The target is a twin-arginine translocation signal domain-containing protein from Actinomycetes.

Target sequence: MDRRDVLRLSAAAGAASALTLQGVSFAHAEERAGRGVGGEESRTVRGRLPNGAPDFVHLPVEVPRGVRELAVSYSYDRPAVPSGTPGNALDIGIFDERGTAAGGRGFRGWSGGFRTEFAISAERATPGYLPGPVRPGAWHVVLGPYTVAPQGMEYEVTVTLRYGKQGPSPAPAYPPERA

Starting minibinder sequence: SEEERRREALEEYIEGLEDLAYEYPYNDNILSRVDFLKFKAEKGPLTVEEFYELWENMMEFIEELEEQ

Predicted structure:
């Protein structure tokens, strides 16, 4: 059992799910919801990907009750590479509490490295992302290493949860439940 | 090979989805799904399970979109 498993068991004692399996931890799970209106909380995760990085990197984010808006920003280094050698390019997306199945109902959006931040709320979302309720549960920010330089890639992801009342959603942005 | 056939079928489907996006007011959202699926199709082999899951979810999404 590694340190992530230990942290997961410790967080479970607070009745919130322990979503640190990939080293991502969101401290808000320990706060009482009584002061969630108008407040916000951020957590930054840093990591490194080798030249042979996996196709997808899932960063779990536990979303508690009372979140009105979920915002994500990220960056990655771009060291110089020889002519003809691909440099670093990192795409990003997000799946909500309904799971990470590719093409599934949990999909909330995806963008290339040109877009370095996005936000989702019930009323609106950044273009390319699907507006709709920010429901409690295990969300996943998903990184797509499109190309990784021989030196590797260092990345930083910041997730911000903004508390408050959710507004009305526009027409459904994703398919209804299958069953 | 069957893997190559599944990949080719997915690529043709993605192209069709792009064409469909032009006809709907939600084209940015459809195009975001297309971008993700293109990334998926380029990165690695599709297992049989992955292909059918993608297929089923995409078909349901398109059918719901067309009914609106």
């Amino acid at each position: 059992m590694d340190r992530r498993d230990v942290l997961r068991l410790s967080a479970a004692a607070g009745a919130a799910s322990a979503l640190t399996l990939q080293g991502v931890s969101f401290a808000h799970a320990e706060e009482r919801a009584g002061r969630g209106v108008g407040g916000e909380e951020s957590r930054t995760v840093r990591g490194r990907l080798p030249n042979g990085a996996p196709d997808f990197v899932h960063l779990p984010v536990e979303v508690p009750r009372g979140v009105r808006e979920l915002a994500v920003s990220y960056s990655y280094d771009r060291p110089a590479v020889p002519s003809g050698t691909p440099g670093n390019a990192l795409d990003i997306g997000i799946f909500d509490e309904r799971g990470t199945a590719a093409g599934g109902r949990g999909f909330r959006g995806w963008s290339g490295g040109f877009r370095t931040e996005f936000a989702i709320s019930a009323e609106r979302a950044t273009p390319g992302y699907l507006p709709g309720p920010v429901r409690p549960g295990a969300w996943h920010v998903v990184l797509g290493p499109y190309t990784v330089a021989p030196q590797g890639m260092e990345y930083e992801v910041t997730v911000t949860l903004r508390y408050g009342k959710q507004g009305p959603s526009p027409a459904p942005a994703y398919p209804p439940e299958r069953a | 090979s069957e893997e190559e056939r599944r990949r080719e079928a997915l690529e043709e489907y993605i192209e069709g989805l792009e064409d469909l996006a032009y006809e709907y007011p939600y084209n940015d959202n459809i195009l975001s799904r297309v971008d993700f699926l293109k990334f998926k199709a380029e990165k690695g082999p599709l297992t049989v399970e992955e292909f059918y899951e993608l297929w089923e979810n995409m078909m349901e999404f398109i059918e719901e979109l067309e009914e609106q």

All structures and binding effects described here were predicted by computer, and none was measured in an experiment.

## Mutant 1

The starting binder served as the first reference, the design to beat. Tyr26→Phe + Glu56→Asn changed a loop residue and a helix 3 residue, neither in steady contact with the target.

The predicted effect was neutral, and the reference was kept. Both new side chains also stayed clear of the interface, which probably explains the indifference, although binder Glu50 picked up a contact with target Leu21.

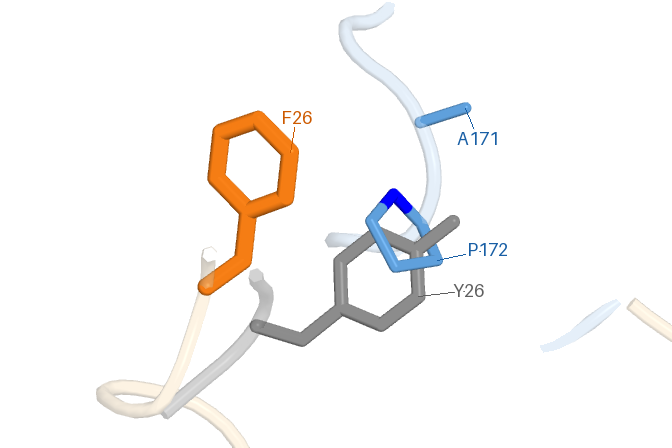
Tyr26→Phe near target Ala171 and Pro172, with the old side chain in gray, the new one in orange and target residues in blue. Dashes in these pictures mark polar contacts in a single prediction; the text follows the consensus of the predictions, so the two can differ.

## Mutant 2

Phe36→Lys + Leu54→Ala replaced two hydrophobic residues. Phe36, on helix 2, sat among target Phe56, Phe95, Ala102, Phe107 and Trp110, while Leu54, on helix 3, touched Ala102.

This mutant was expected to be a much weaker binder, and no reliable binding arrangement emerged. A charged lysine would likely be costly to bury in such an aromatic pocket, though shortening Leu54 may also have contributed.

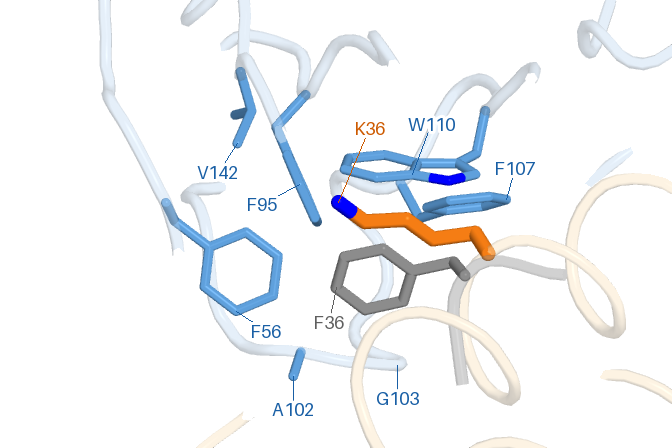
Phe36→Lys with target Phe56, Phe95, Ala102, Phe107 and Trp110.

## Mutant 3

Arg33→Gln + Glu60→His removed two charges. Arg33, on helix 2, lay against target Phe107, and Glu60, on helix 3, formed salt bridges with target Arg105 and Arg178.

The predicted effect was negative, and the binder could not be placed with confidence. Losing either the arginine's contact with the ring or the glutamate's charge pairing could have been responsible.

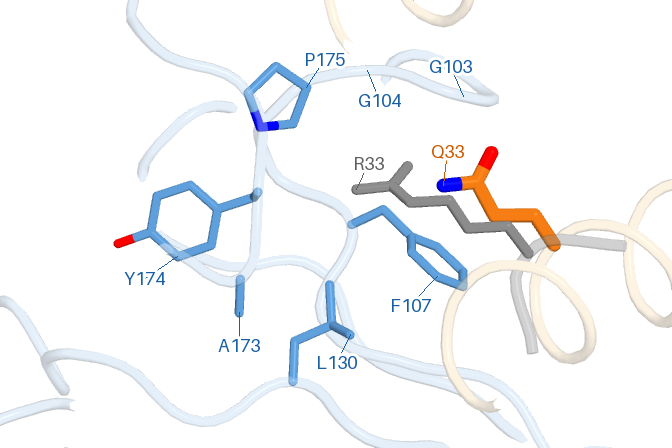
Arg33→Gln with target Gly103, Gly104, Phe107 and Leu130.

## Mutant 4

Phe61→Glu put an acid on helix 3, where the phenylalanine had rested against target Pro175.

The mutation was expected to enhance affinity greatly, and this mutant became the reference. The binder adopted a different pose, with Glu61 only grazing target Arg105. A negative charge may have suited this arginine-bearing region, but so light a contact explains little, and the benefit may have come from the repositioning as a whole.

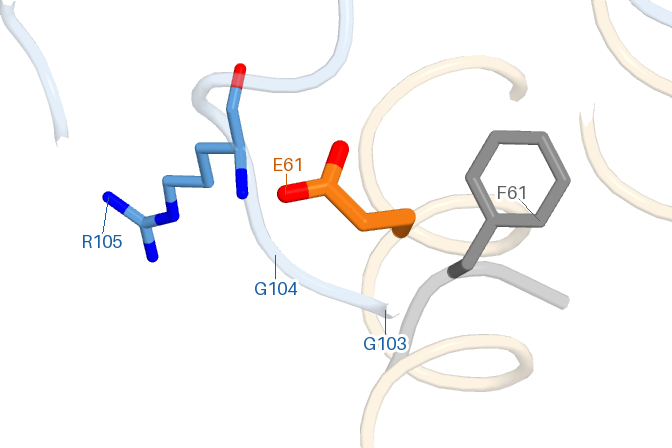
Phe61→Glu with target Gly103, Gly104 and Arg105.

## Mutant 5

Next came Phe39→Met + Asn57→Gln. Phe39, on helix 2, touched target Phe56, Asp91, Trp110, Gly144 and Tyr146, and Asn57, on helix 3, touched Gly103.

The predicted effect was positive, so both mutations were carried forward in a new reference. Met39 kept the ring's partners except Trp110, Gln57 stayed against Gly103, and binder Lys43 gained a contact with target Pro145. Flexible methionine may have fitted the site more comfortably than a rigid ring, but neither mutation was tested alone.

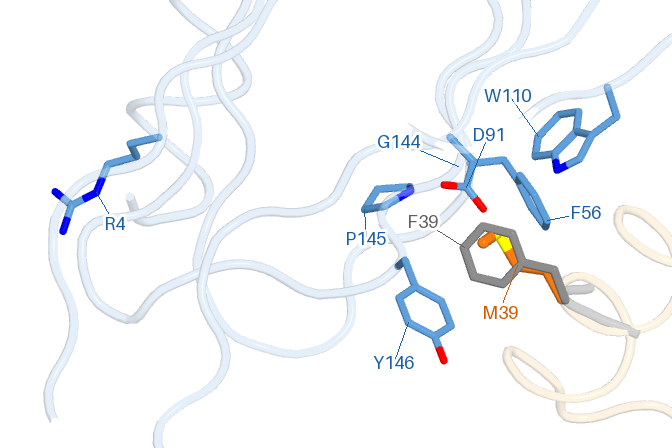
Phe39→Met with target Phe56, Asp91, Trp110, Gly144 and Tyr146.

## Mutant 6

Arg33→Gln was now tried by itself. In this reference, Arg33 hydrogen-bonded to the backbone of target Ala102 and Gly104 while lying against Phe107.

A large drop in affinity was predicted, with no dependable pose, and this time the effect could be assigned to position 33. Arginine can donate several hydrogen bonds from the end of a long chain and also stack on an aromatic ring. The shorter, neutral glutamine probably could not do both jobs.

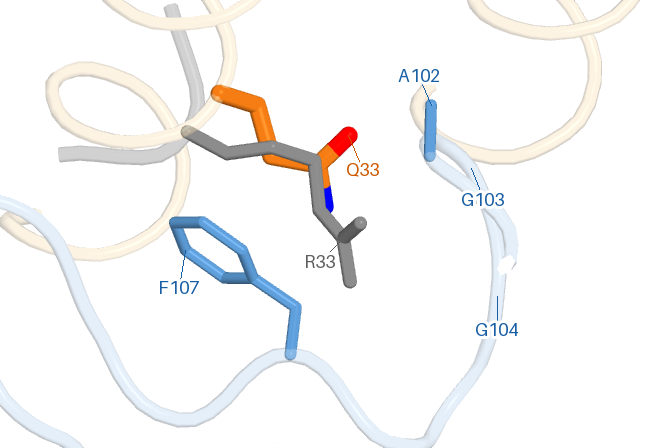
Arg33→Gln with target Ala102, Gly103, Gly104 and Phe107.

## Mutant 7

Ser32→Ile enlarged a helix 2 residue that sat against target Gly128 and hydrogen-bonded to its backbone.

The result was expected to be a far weaker binder. Ile32 touched more of the target, reaching Phe107, Gly128, Tyr129 and Leu130, but the hydrogen bond was gone and the pose shifted. Despite some gains elsewhere, binder Arg33 lost its bond to target Ala102, and binder Met39 left target Asp91 and Gly144. The branched side chain probably pushed the helix out of its seat.

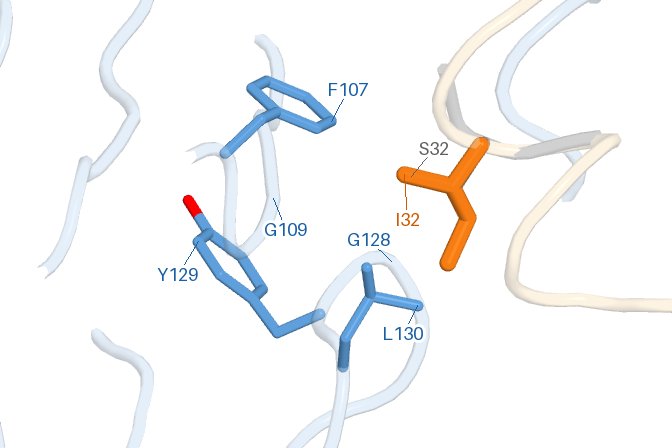
Ser32→Ile with target Phe107, Gly128, Tyr129 and Leu130.

## Mutant 8

Glu64→Ala removed a helix 3 acid that formed salt bridges with target Arg105 and Arg178.

Predicted affinity was essentially unchanged, and the reference stayed. The pose shifted, and Ala64 merely brushed target Pro176. Salt bridges near an interface's edge compete with water, which may be why these were dispensable.

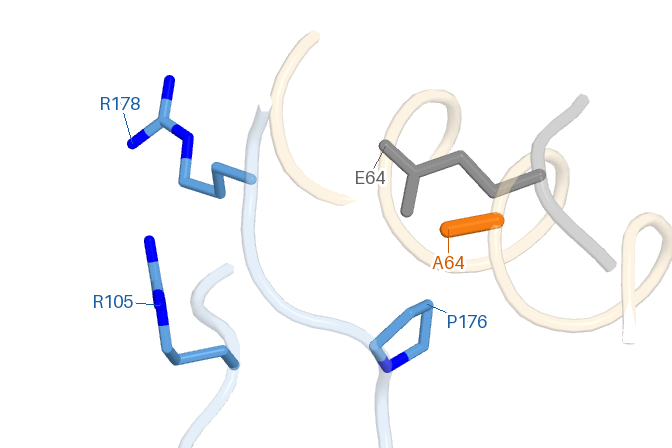
Glu64→Ala with target Arg105, Pro176 and Arg178.

## Mutant 9

Gly44→Ile + Met59→Leu altered the loop after helix 2 and a position on helix 3. Neither original residue had a lasting target contact.

The predicted effect was strongly negative. Ile44 scarcely reached target Asp55, and Leu59 made no steady contact. In a shifted pose, binder Tyr24 and Glu66 met target Pro176, while binder Lys43 lost target Pro145. These contacts do not explain the size of the effect. One possibility is that the loop needed a backbone shape that glycine allows and isoleucine resists.

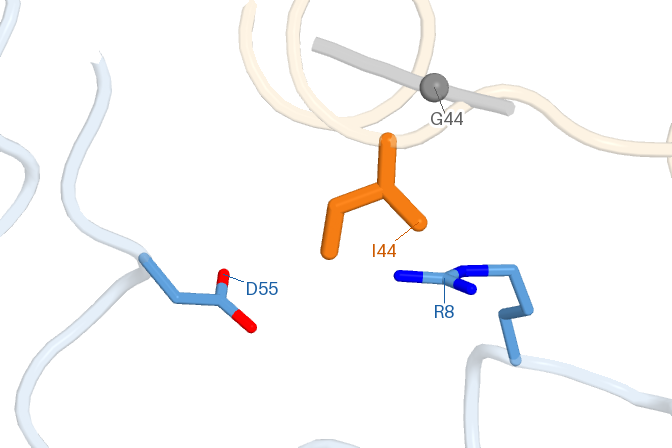
Gly44→Ile with target Arg8 and Asp55.

## Mutant 10

Gln57→Met exchanged a polar side chain for a nonpolar one of similar size, where helix 3 met target Gly103.

This was expected to reduce affinity sharply. Met57 still touched Gly103, but the binder moved: its Leu37 and Lys40 came away from target Ala102, and its Lys43 from Pro145. An amide, whether asparagine or glutamine, may suit the exposed backbone of this glycine-rich loop better, although Gln57 had shown no steady hydrogen bond there.

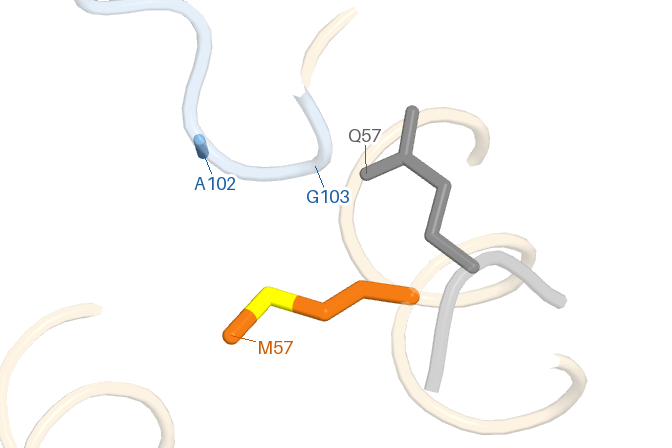
Gln57→Met with target Ala102 and Gly103.

## Mutant 11

Arg33→Val + Leu54→Asn changed two neighbors of target Ala102. Arg33 bonded to the backbone there and at Gly104 and lay against Phe107, while Leu54 made a nonpolar contact with Ala102.

A much weaker binder was predicted, without a trustworthy pose. Valine cannot supply arginine's hydrogen bonds, so the result fitted that of mutant 6. Any added cost from making position 54 polar could not be separated out.

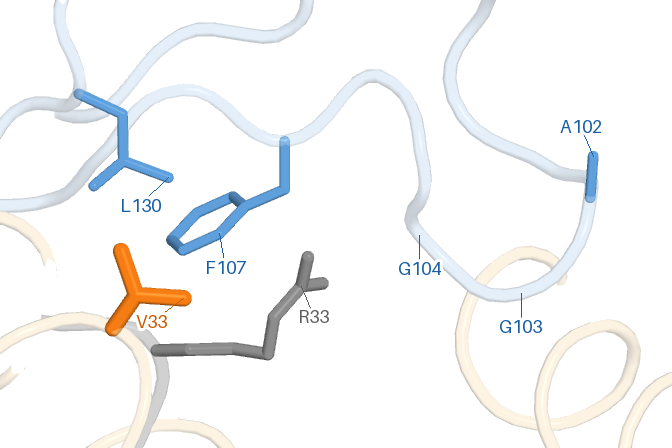
Arg33→Val with target Ala102, Gly103, Gly104 and Phe107.

## Mutant 12

Lys40→Tyr + Glu61→Phe introduced one aromatic ring and restored another. Lys40, on helix 2, touched target Phe56 and Ala102, and Glu61 by now formed a salt bridge with target Arg178.

The pair was expected to enhance affinity substantially, and both mutations entered the new reference. Tyr40 kept the lysine's partners and added target Arg4. Phe61 settled against target Leu130, rather than Pro175 as at the start, and binder Arg33 gained a contact with target Gly103.

Tyrosine probably offered a broader packing surface while shedding a positive charge near Arg4, and phenylalanine had found a hydrophobic partner. The credit cannot be divided, but together with mutant 4 this suggests that the best residue at position 61 depends on the pose.

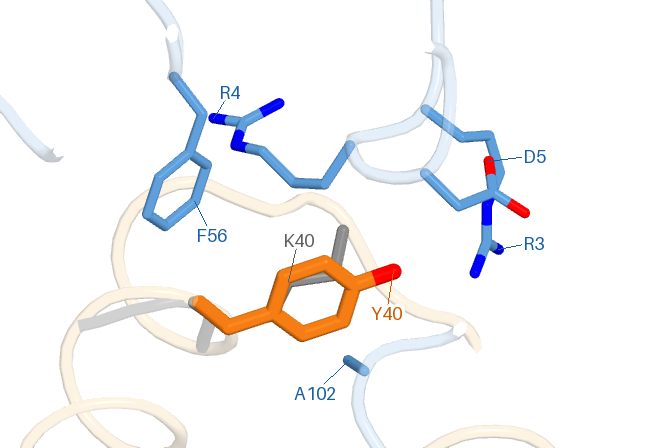
Lys40→Tyr with target Arg4, Phe56 and Ala102.

## Mutant 13

Phe36→Leu + Pro45→Leu changed the ring nestled among target Phe56, Phe95, Ala102, Phe107 and Trp110, along with a loop proline that had no steady target contact.

The predicted effect was large and negative. Leu36 no longer reached Phe95 or Ala102, while Leu45 touched Phe56. As the pose shifted, binder Phe61 left target Leu130 and binder Glu64 met target Tyr174. Leucine likely underfilled the pocket, though losing the proline may also have loosened the loop.

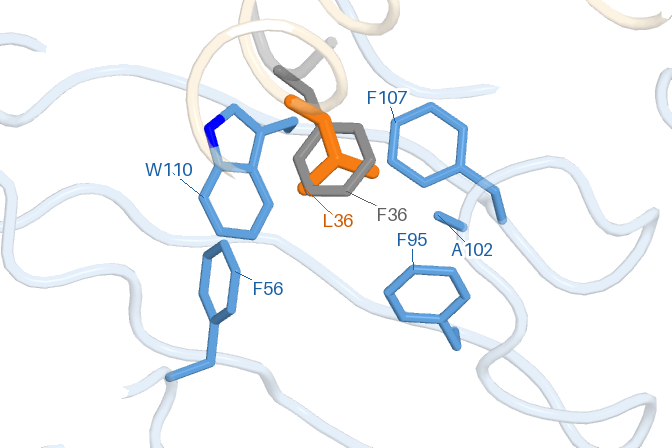
Phe36→Leu with target Phe56, Phe95, Ala102, Phe107 and Trp110.

## Mutant 14

Phe36→Lys + Glu50→Met revisited the residue in the aromatic pocket, this time alongside a helix 3 glutamate with no stable hold on the target.

Affinity was expected to fall steeply, and no convincing pose was found. Leu54 was intact here, unlike in mutant 2, so the lysine common to both was the likeliest cause.

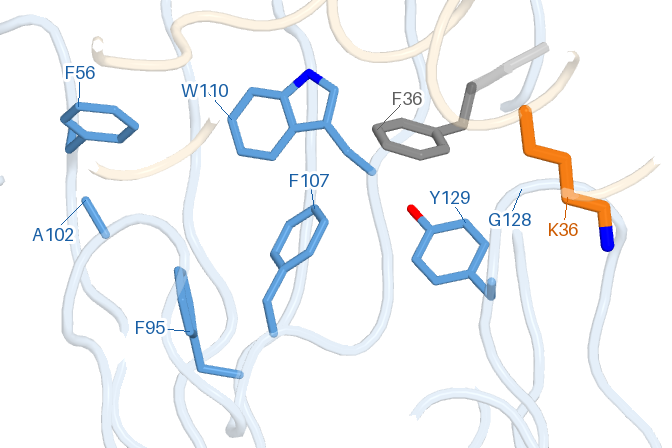
Phe36→Lys with target Phe56, Phe95, Phe107 and Trp110.

## Mutant 15

In Met39→Gln + Glu50→Ala, the methionine had packed against target Phe56, Asp91, Gly144 and Tyr146, whereas the glutamate had no regular partner on the target.

This mutant was expected to bind much more weakly. Gln39 hydrogen-bonded to Asp91 and kept Phe56 and Gly144, but lost Tyr146. Ala50 made no steady contact. The shifted binder gained a salt bridge from its Glu60 to target Arg105, but its Arg33, Leu37 and Phe61 lost target Gly103, Ala102 and Leu130, respectively. The new polar interactions apparently did not repay the lost packing, though a role for Ala50 cannot be excluded.

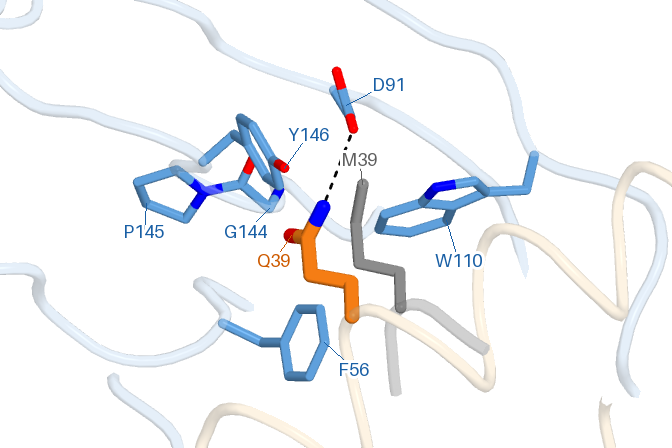
Met39→Gln with target Phe56, Asp91, Gly144 and Tyr146.

## Mutant 16

Ser32→Leu + Phe61→Lys replaced a serine that hydrogen-bonded to the backbone of target Trp110 and Gly128, and a ring that rested on target Leu130.

The predicted effect was strongly negative. In a different pose, Leu32 touched Gly128, Tyr129 and Leu130 without the serine's hydrogen bonds, and Lys61 only skimmed target Gly103. Bulk at position 32 probably interfered, as in mutant 7, and lysine may have been a poor match for both Leu130 and the nearby target arginines.

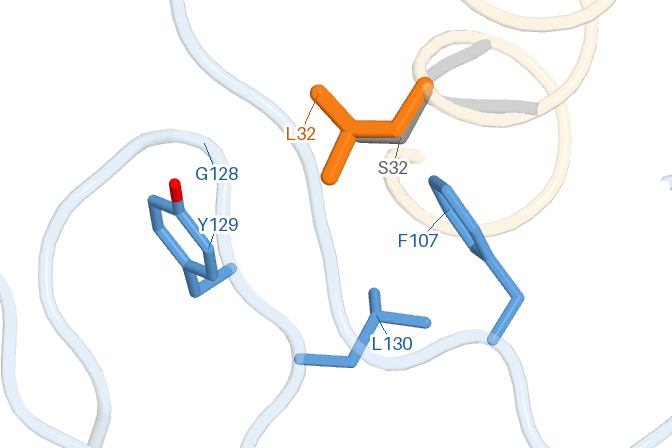
Ser32→Leu with target Phe107, Gly128, Tyr129 and Leu130.

## What this target wants

Mutant 12 was the best design overall, with a confidently modelled interface and much stronger predicted binding than the start. It carried Phe39→Met + Lys40→Tyr + Asn57→Gln, position 61 having returned to phenylalanine.

Final sequence: SEEERRREALEEYIEGLEDLAYEYPYNDNILSRVDFLKMYAEKGPLTVEEFYELWEQMMEFIEELEEQ

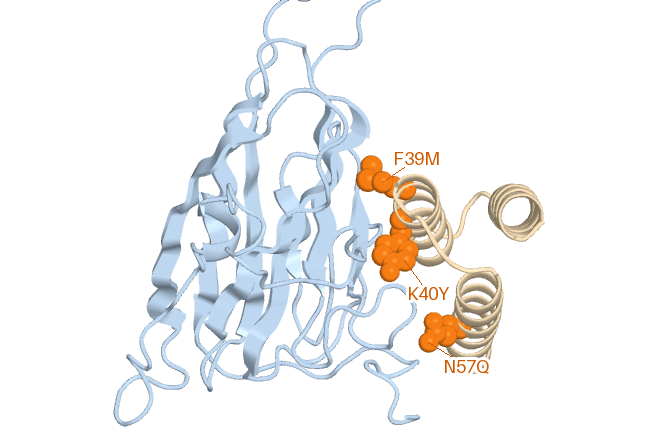
The final complex, with the target in pale blue, the binder in pale orange and the side chains that differ from the start as orange spheres.

The predictions favor an interface carried by binder helix 2. Position 36 appears to need a large aromatic residue for the pocket formed by target Phe56, Phe95, Ala102, Phe107 and Trp110. Position 33 favors arginine, which bonds to the backbone of target Ala102 and Gly104, and position 32 favors a small serine that bonds to the backbone of target Trp110 and Gly128. Single mutations support the choices at 32 and 33 directly. Nonpolar methionine at 39 and tyrosine at 40 are also favored, although both arrived in paired changes.

On helix 3, the predictions favor an amide at 57 beside target Gly103 and, in the final pose, phenylalanine at 61 against target Leu130. The salt bridges of binder Glu64 appeared optional when tested.

They argue against bulk at 32, shorter neutral residues at 33 and methionine at 57. With less certainty, they also disfavor lysine or leucine at 36, glutamine at 39, and replacing the binder's loop residues Gly44 and Pro45. A new contact was seldom worth having if it unseated those the binder already made.